Researcher: The target is a DUF5666 domain-containing protein from Paraburkholderia.

Target sequence: MKIQHFLVAAVIAMTGCPAFAQQQPSVEIKQGPGKSTVTGTTTVVATVVSIDPATRTVTLKDKNGRVEQLAAGDRVRNFDQLKVGDVVTTEYQEARSLSLKKTSGPRSSSERQTFQPAASGTKPGGTISREITVVGDVVAVDATRNHVTIRGPQGAMDVLVDPEQLKDIRKGDQVEVVHTEAVAISVTPGASK

Starting minibinder: MIRFKFRALSNGFQKYLQALFDILKSDGSPEEKARKIKEATKEYQENMSELLIELLKQIAEFL

The predicted pose of the binder on its target:
């Protein structure tokens, strides 16, 4: 029974930290023909322990008793929907894929952003995401650090690469890098935990 | 409007990922590597918790 993919997932997902943020972070590597994707997920969970409406300040407490204070500002929609005991979950996800191109073409770069706040009259929350796509030429490979230097349309950039994919990347290759960042914030009513 | 905070979050994750790859590649017992990974994960989580709270302040103006 081959377990190499499980070993990579188990090692990367190994956290000795019990229950802080209810896990993790996690790192996952997914490999396919000429493409590799590295995805990281980091979650922070906290409970609302106080709200000061005059200063619009929310005090959050994590499972370890650590207290963090958040100033919401004047423009926070749905602030009045927050209640003591609410659970705030913040998730950061980052994914980066690198694909080897079979045919050469022009270098390119594009960016897309989305922003989706929670509906009016609901708990505060929302999602912000950003996707960047670059097509560029490999000008250097650093096998010691698992870095590839890619020349895009507006200059060179260094990219940390899946060590297994690095073996297939050579100077002169053209690659497509898709980089996605997302933050999701949700607020749910608390229980007596 | 929030690109600054995304860059810091991404830099933090990429630094963590680099540390994980370096630890896995290093010489050492499985127990020593596990300890180093646990330490790196703790440092990363603490850094990201601070950055995510700071980002939350920014995007909370629109939530």
């Amino acid at each position: 029974m081959k377990i190499q993919h499980f070993l990579v997932a188990a090692v990367i997902a190994m956290t000795g930290c019990p229950a802080f943020a209810q896990q993790q972070p996690s790192v996952e590597i997914k490999q396919g023909p000429g493409k590799s994707t590295v995805t990281g997920t980091t979650t922070v969970v906290a409970t609302v322990v106080s709200i000061d409406p005059a200063t619009r300040t929310v005090t959050l407490k994590d499972k370890n008793g650590r207290v963090e204070q958040l100033a919401a500002g004047d423009r926070v929609r749905n602030f009045d929907q927050l209640k003591v005991g609410d659970v705030v979950t913040t998730e950061y996800q980052e994914a980066r894929s690198l694909s080897l191109k079979k045919t050469s073409g022009p270098r390119s770069s594009s960016e897309r952003q989305t922003f989706q706040p929670a509906a009016s009259g609901t708990k505060p929350g929302g999602t912000i995401s950003r996707e960047i796509t670059v097509v560029g030429d490999v000008v250097a490979v650093d096998a010691t650090r698992n870095h590839v230097t890619i020349r895009g349309p507006q200059g060179a950039m260094d990219v940390l690469v899946d060590p297994e994919q690095l073996k297939d990347i050579r100077k002169g290759d053209q690659v497509e890098v898709v980089h996605t960042e997302a933050v999701a914030i949700s607020v749910t009513p608390g229980a007596s935990k | 409007m929030i690109r600054f905070k995304f860059r810091a979050l991404s830099n933090g994750f990429q630094k963590y990922l680099q540390a994980l790859f370096d630890i896995l590649k290093s010489d050492g017992s499985p127990e020593e590597k596990a300890r180093k990974i646990k330490e790196a994960t703790k440092e990363y989580q603490e850094n990201m918790s601070e950055l995510l709270i700071e980002l939350l302040k920014q995007i909370a103006e629109f939530l």

Modeller: All structures and binding outcomes here are computed, and none is measured.

Researcher: What happens with Arg3 to Thr and Gln14 to Tyr, in the binder's first helix?

Modeller: The modelled interface deteriorates. Gln14 hydrogen-bonds to target Glu94 and Arg96, whereas Tyr turns to target His147 and Leu160, and binder Gln18 loses its own hydrogen bonds. That disrupted polar network may matter more than position 3, where Thr only grazes the target.

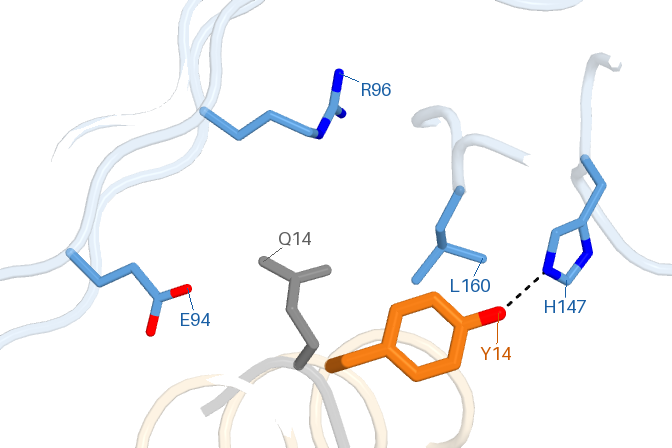
Gln14 to Tyr near target Glu94, Arg96, His147 and Leu160, with the old side chain gray, the new one orange and target residues blue. Dashes in these pictures mark polar contacts in a single prediction; the text counts only contacts that most of the models share.

Researcher: And Ile2 to Lys with Gln14 to Glu?

Modeller: Again the modelled interface deteriorates. Position 2 stays peripheral. Glu14 forms a salt bridge with target Arg96 but gives up target Glu94. Glutamine's amide can both donate and accept hydrogen bonds, which probably suits this oppositely charged pair.

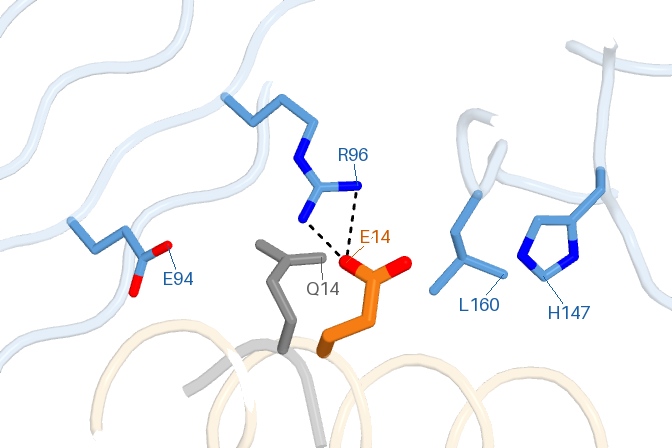
Gln14 to Glu, with target Glu94, Arg96, His147 and Leu160.

Researcher: What about Lys38 to Ser in the second helix and Leu63 to Gln at the tail?

Modeller: The modelled interface improves, and this variant becomes the incumbent, the design to beat. Position 38 has no lasting contact either way. Leu63 rested on target Phe115 and Ile185, while Gln lies against target Arg75 and Val76, and binder Ala60 gains a backbone hydrogen bond to target Gly73. The repositioned tail is a plausible cause, though neither replacement appears alone.

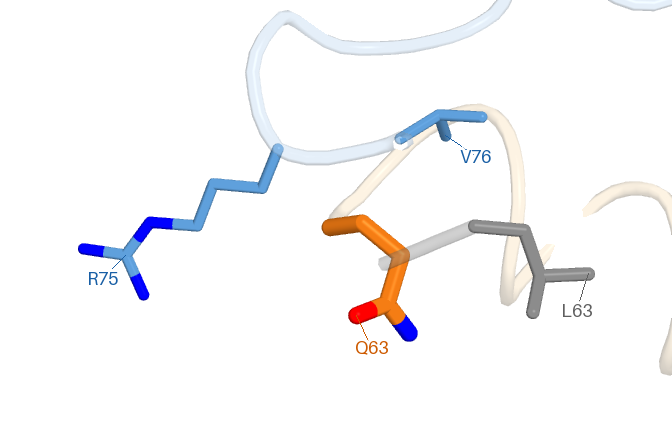
Leu63 to Gln beside target Arg75 and Val76, with the old binder laid onto the new pose.

Researcher: Lys33 to Asn and Lys57 to Asn, both in the second helix?

Modeller: This pair makes the modelled interface deteriorate. Position 33 stays out of contact. Asn57 reaches target Leu70 and the backbone of Ala71, but forfeits lysine's salt bridge with target Glu68. Binder Ala60 also loses its backbone bond, so the helix end may be less well anchored.

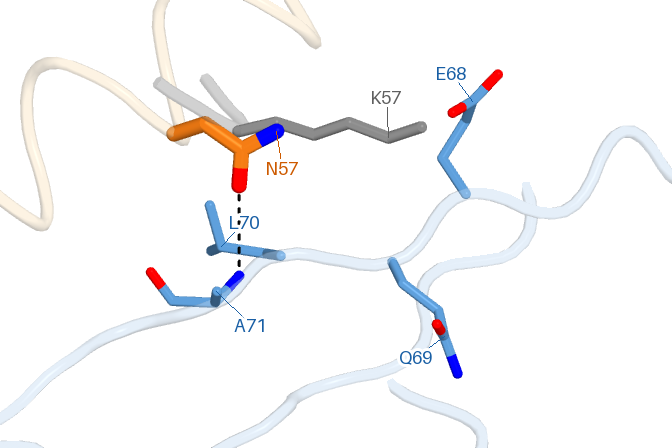
Lys57 to Asn, with target Glu68, Gln69, Leu70 and Ala71.

Researcher: How do Phe13 to Arg, Gln18 to Thr and Leu20 to Trp fare along the first helix?

Modeller: The modelled interface deteriorates sharply, and the binder shifts. Arg13 bonds to the backbone of target Ser26 but abandons the packing Phe made on target Val27. Thr18 keeps only target His147, and Trp20 finds no stable partner. Putting a charge where a ring covered nonpolar surface is probably costly.

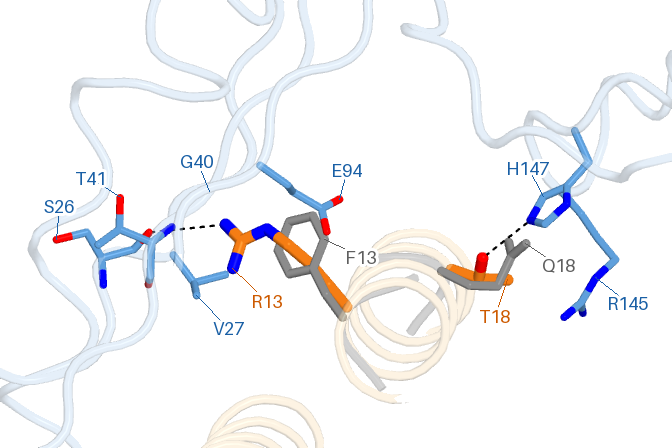
Phe13 to Arg and Gln18 to Thr, with target Ser26, Val27, Gly40, Glu94, Arg145 and His147.

Researcher: Arg3 to Asp with Leu24 to Ala?

Modeller: The modelled interface is essentially unchanged, so the incumbent stays. In the incumbent, Arg3 pairs with target Glu111 but sits near the like-charged Arg130. Asp pairs with that arginine instead and hydrogen-bonds to target Gln113, apparently an even trade. Leu24 had only brushed the target.

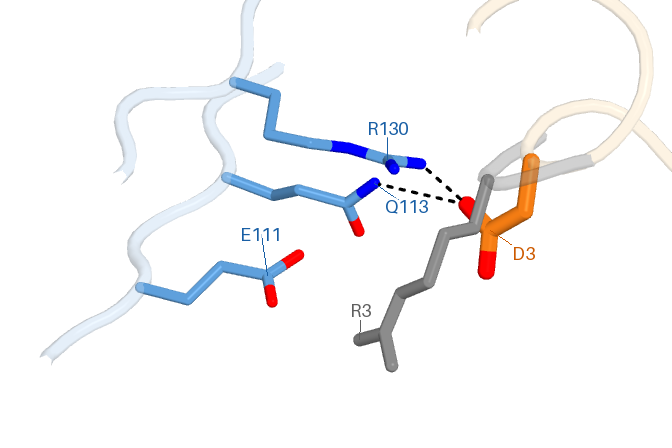
Arg3 to Asp, with target Glu111, Gln113 and Arg130.

Researcher: Take Leu17 to Phe, Gln18 to His and Gln45 to Ile.

Modeller: Here the modelled interface deteriorates badly. Phe17 adds target Val27 and Ile29 to leucine's contacts, and Ile45 adds target Gln23. His18, however, loses glutamine's hydrogen bonds to target His147 and the Arg145 backbone. Extra packing seems not to compensate, or the larger ring may itself fit poorly.

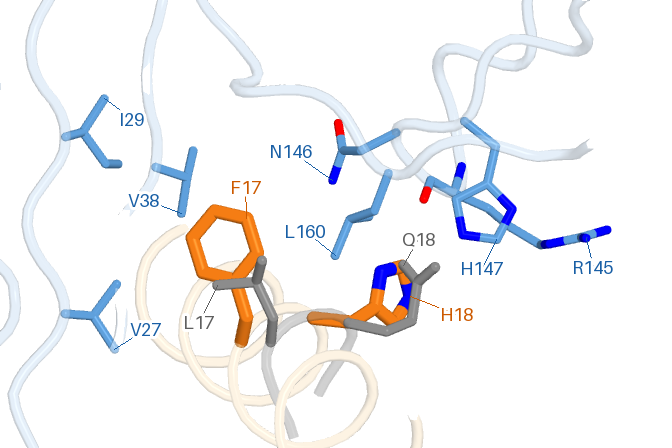
Leu17 to Phe and Gln18 to His, with target Val27, Ile29, Val38, Arg145, His147 and Leu160.

Researcher: What of Phe6 to Ala, Glu31 to Asp and Ala60 to Gln?

Modeller: The modelled interface deteriorates greatly, with a displaced binder. Phe6, early in the first helix, spans a broad target patch including Tyr92, Ile128, Glu181 and Val183, and alanine's methyl probably cannot cover it. Gln60 also swaps the backbone bond to target Gly73 for contact with Val76. Position 31 remains uninvolved.

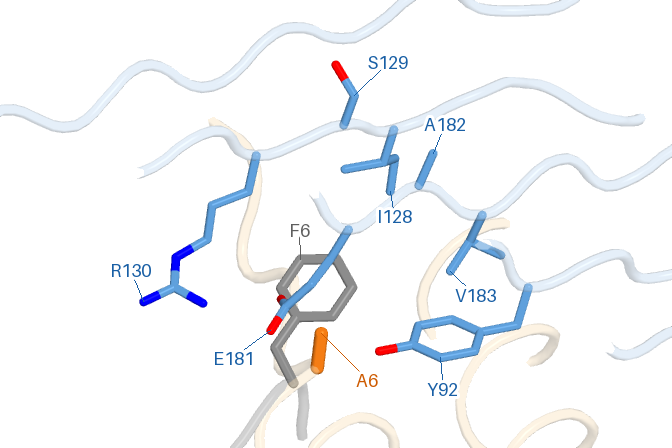
Phe6 to Ala, with target Tyr92, Ile128, Arg130, Glu181 and Val183.

Researcher: Tyr16 to Phe and Tyr44 to Phe remove a hydroxyl from each helix. What follows?

Modeller: The modelled interface deteriorates severely. Phe44 still lies against target Pro25 and Thr42 but cannot hydrogen-bond to the threonine. Phe16 moves from target Pro25 to Val27, and binder Ser10 loses a bond to target Tyr92. The hydroxyl of Tyr44 may matter, but the replacements cannot be separated.

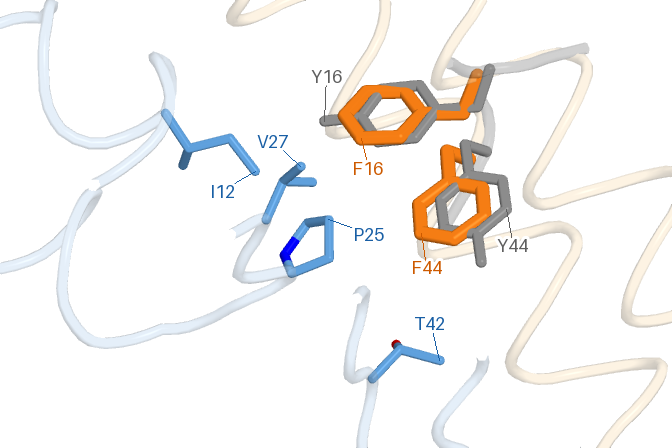
Tyr44 to Phe and Tyr16 to Phe, with target Ile12, Pro25, Val27 and Thr42.

Researcher: And Met1 to Ser, Tyr16 to Trp and Leu55 to Met?

Modeller: With these the modelled interface improves, and they carry forward in a new incumbent. Trp16 covers both target Pro25 and Val27, where Tyr covered only the proline, and binder Leu17 now reaches that valine too. Met55 keeps leucine's contact with target Val183, and position 1 remains free. The broader ring is a likely, though unproven, contributor.

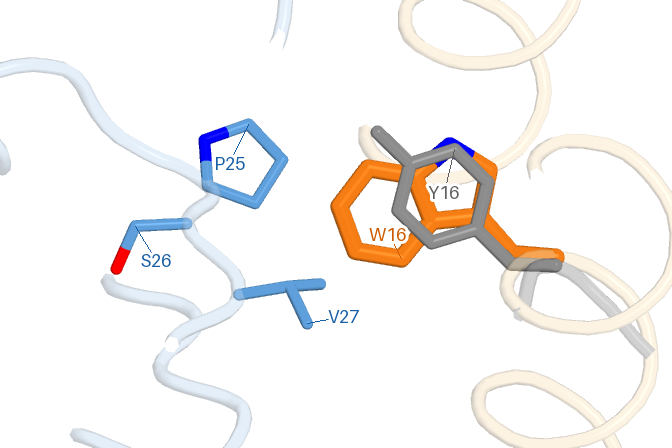
Tyr16 to Trp, with target Pro25, Ser26 and Val27.

Researcher: Phe21 to Pro in the first helix, with Leu52 to Ser in the second?

Modeller: The modelled interface deteriorates steeply, and the binder moves. Phe21 sat against target Ile29, Leu160 and Pro163, while proline meets only target Arg145 and tends to distort helices. Ser52 keeps target Val44 and Thr90 but loses Tyr92. Both helices give up hydrophobic bulk, which could explain the movement.

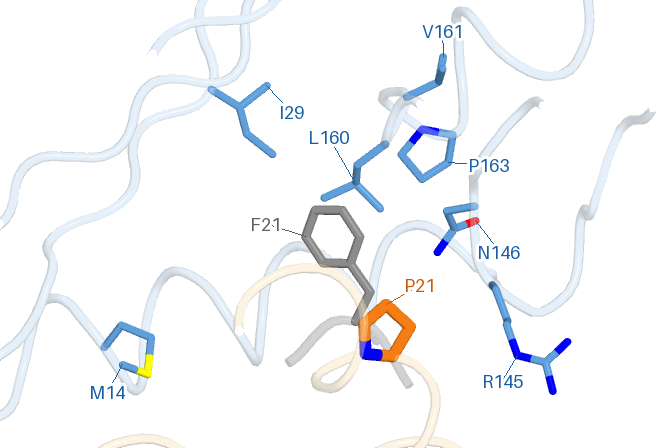
Phe21 to Pro, with target Ile29, Arg145, Asn146, Leu160 and Pro163.

Researcher: How about Phe6 to Leu, Gln18 to Arg and Phe21 to His?

Modeller: The modelled interface deteriorates. Leu6 touches only target Arg130 and Glu181, leaving the ring's hydrophobic partners. Arg18 leans on target His147 without glutamine's hydrogen bonds. His21 bonds to target Asn146 but leaves Ile29 and Pro163. Any of these losses could contribute.

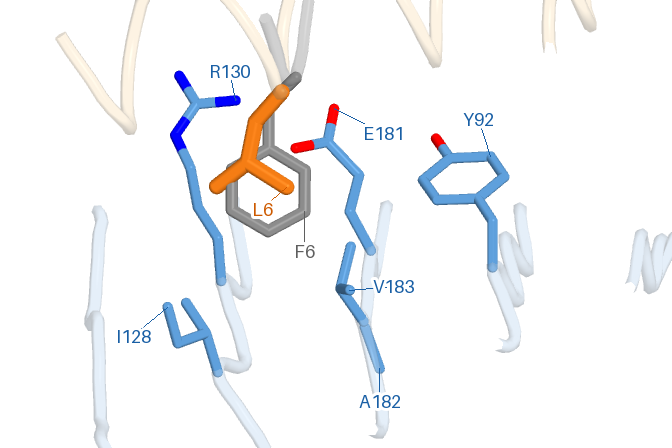
Phe6 to Leu, with target Tyr92, Ile128, Arg130, Glu181 and Val183.

Researcher: Lys25 to Met and Glu31 to Asp?

Modeller: The modelled interface holds about level, and neither is kept. Lys25, at the end of the first helix, hydrogen-bonds to the backbone of target Ala143 and Thr144, while Met merely skims that loop. Those bonds appear dispensable, perhaps because water can replace them. Position 31 again makes no contact.

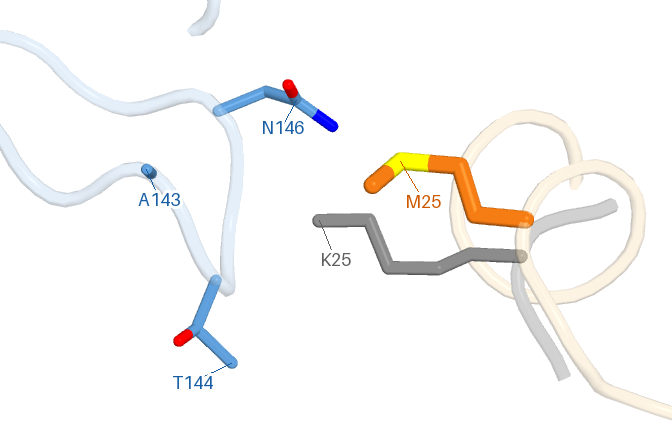
Lys25 to Met, with target Ala143, Thr144 and Asn146.

Researcher: Pro30 to Phe and Lys57 to His, in the second helix?

Modeller: There is no clear change in the modelled interface, and the incumbent stands. Phe30 gains packing on target Leu7. His57 retains target Leu70 and turns the Glu68 salt bridge into a hydrogen bond. Since Asn57 lost that glutamate altogether, a polar link may suffice, unless Phe30 masks a cost.

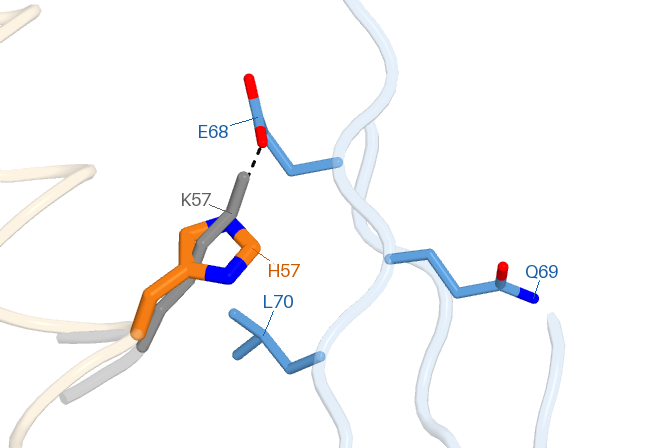
Lys57 to His, with target Glu68, Gln69 and Leu70.

Researcher: What about Phe6 to Ile, Gln18 to Asp and Leu52 to Tyr?

Modeller: The modelled interface deteriorates markedly. Ile6 retains only target Glu181. Asp18 touches target Leu160 but loses glutamine's hydrogen bonds. Tyr52 keeps target Val44 while losing Thr90 and Tyr92, suggesting that leucine fits better than either this ring or the small serine, though neither came alone.

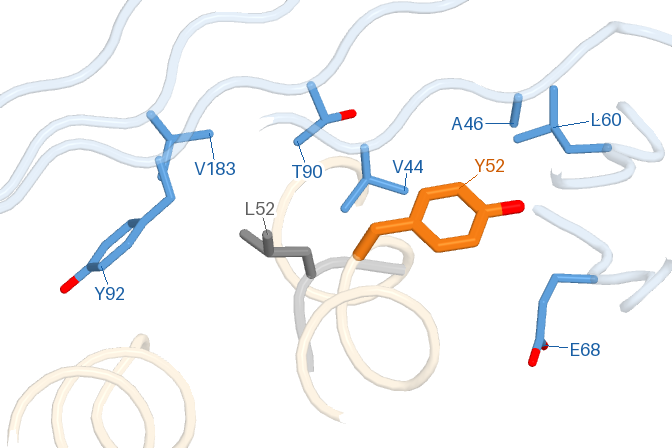
Leu52 to Tyr, with target Val44, Leu60, Glu68, Thr90 and Tyr92.

Researcher: Which design is best overall?

Modeller: The one carrying Met1 to Ser, Tyr16 to Trp, Lys38 to Ser, Leu55 to Met and Leu63 to Gln. Its modelled interface is confidently predicted and improves greatly on the start.

Final sequence: SIRFKFRALSNGFQKWLQALFDILKSDGSPEEKARKISEATKEYQENMSELLIEMLKQIAEFQ

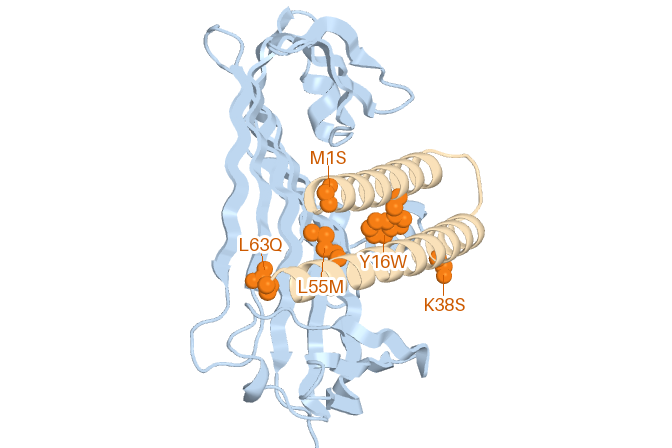
The final complex, with the target pale blue, the binder pale orange and side chains that differ from the start as orange spheres.

Researcher: What does this target want from a binder?

Modeller: The predictions favor two helices laying hydrophobic side chains across the target's strands, although grouped replacements leave individual roles inferred. The first helix carries Phe6 on target Tyr92, Ile128 and Val183, Phe13 and Trp16 around target Val27, and Leu17 and Phe21 at target Leu160. The second places Leu52 by target Val44, Thr90 and Tyr92, with Met55, Leu56 and Ile59 extending the nonpolar face.

They also favor specific polar partners: binder Gln14 for target Glu94 and Arg96, Gln18 for target His147 and the Arg145 backbone, Tyr44 for target Thr42, and Lys or His at 57 for target Glu68. Binder Ala60 and Gln63 settle along the target loop from Gly73 to Val76, while binder positions 3, 24, 25, 30 and 31 look tolerant. On these predictions, avoid shrinking the aromatic anchors or making them polar, putting proline inside a helix, resizing Leu52, or giving up the hydrogen bonds of Gln14, Gln18 and Tyr44.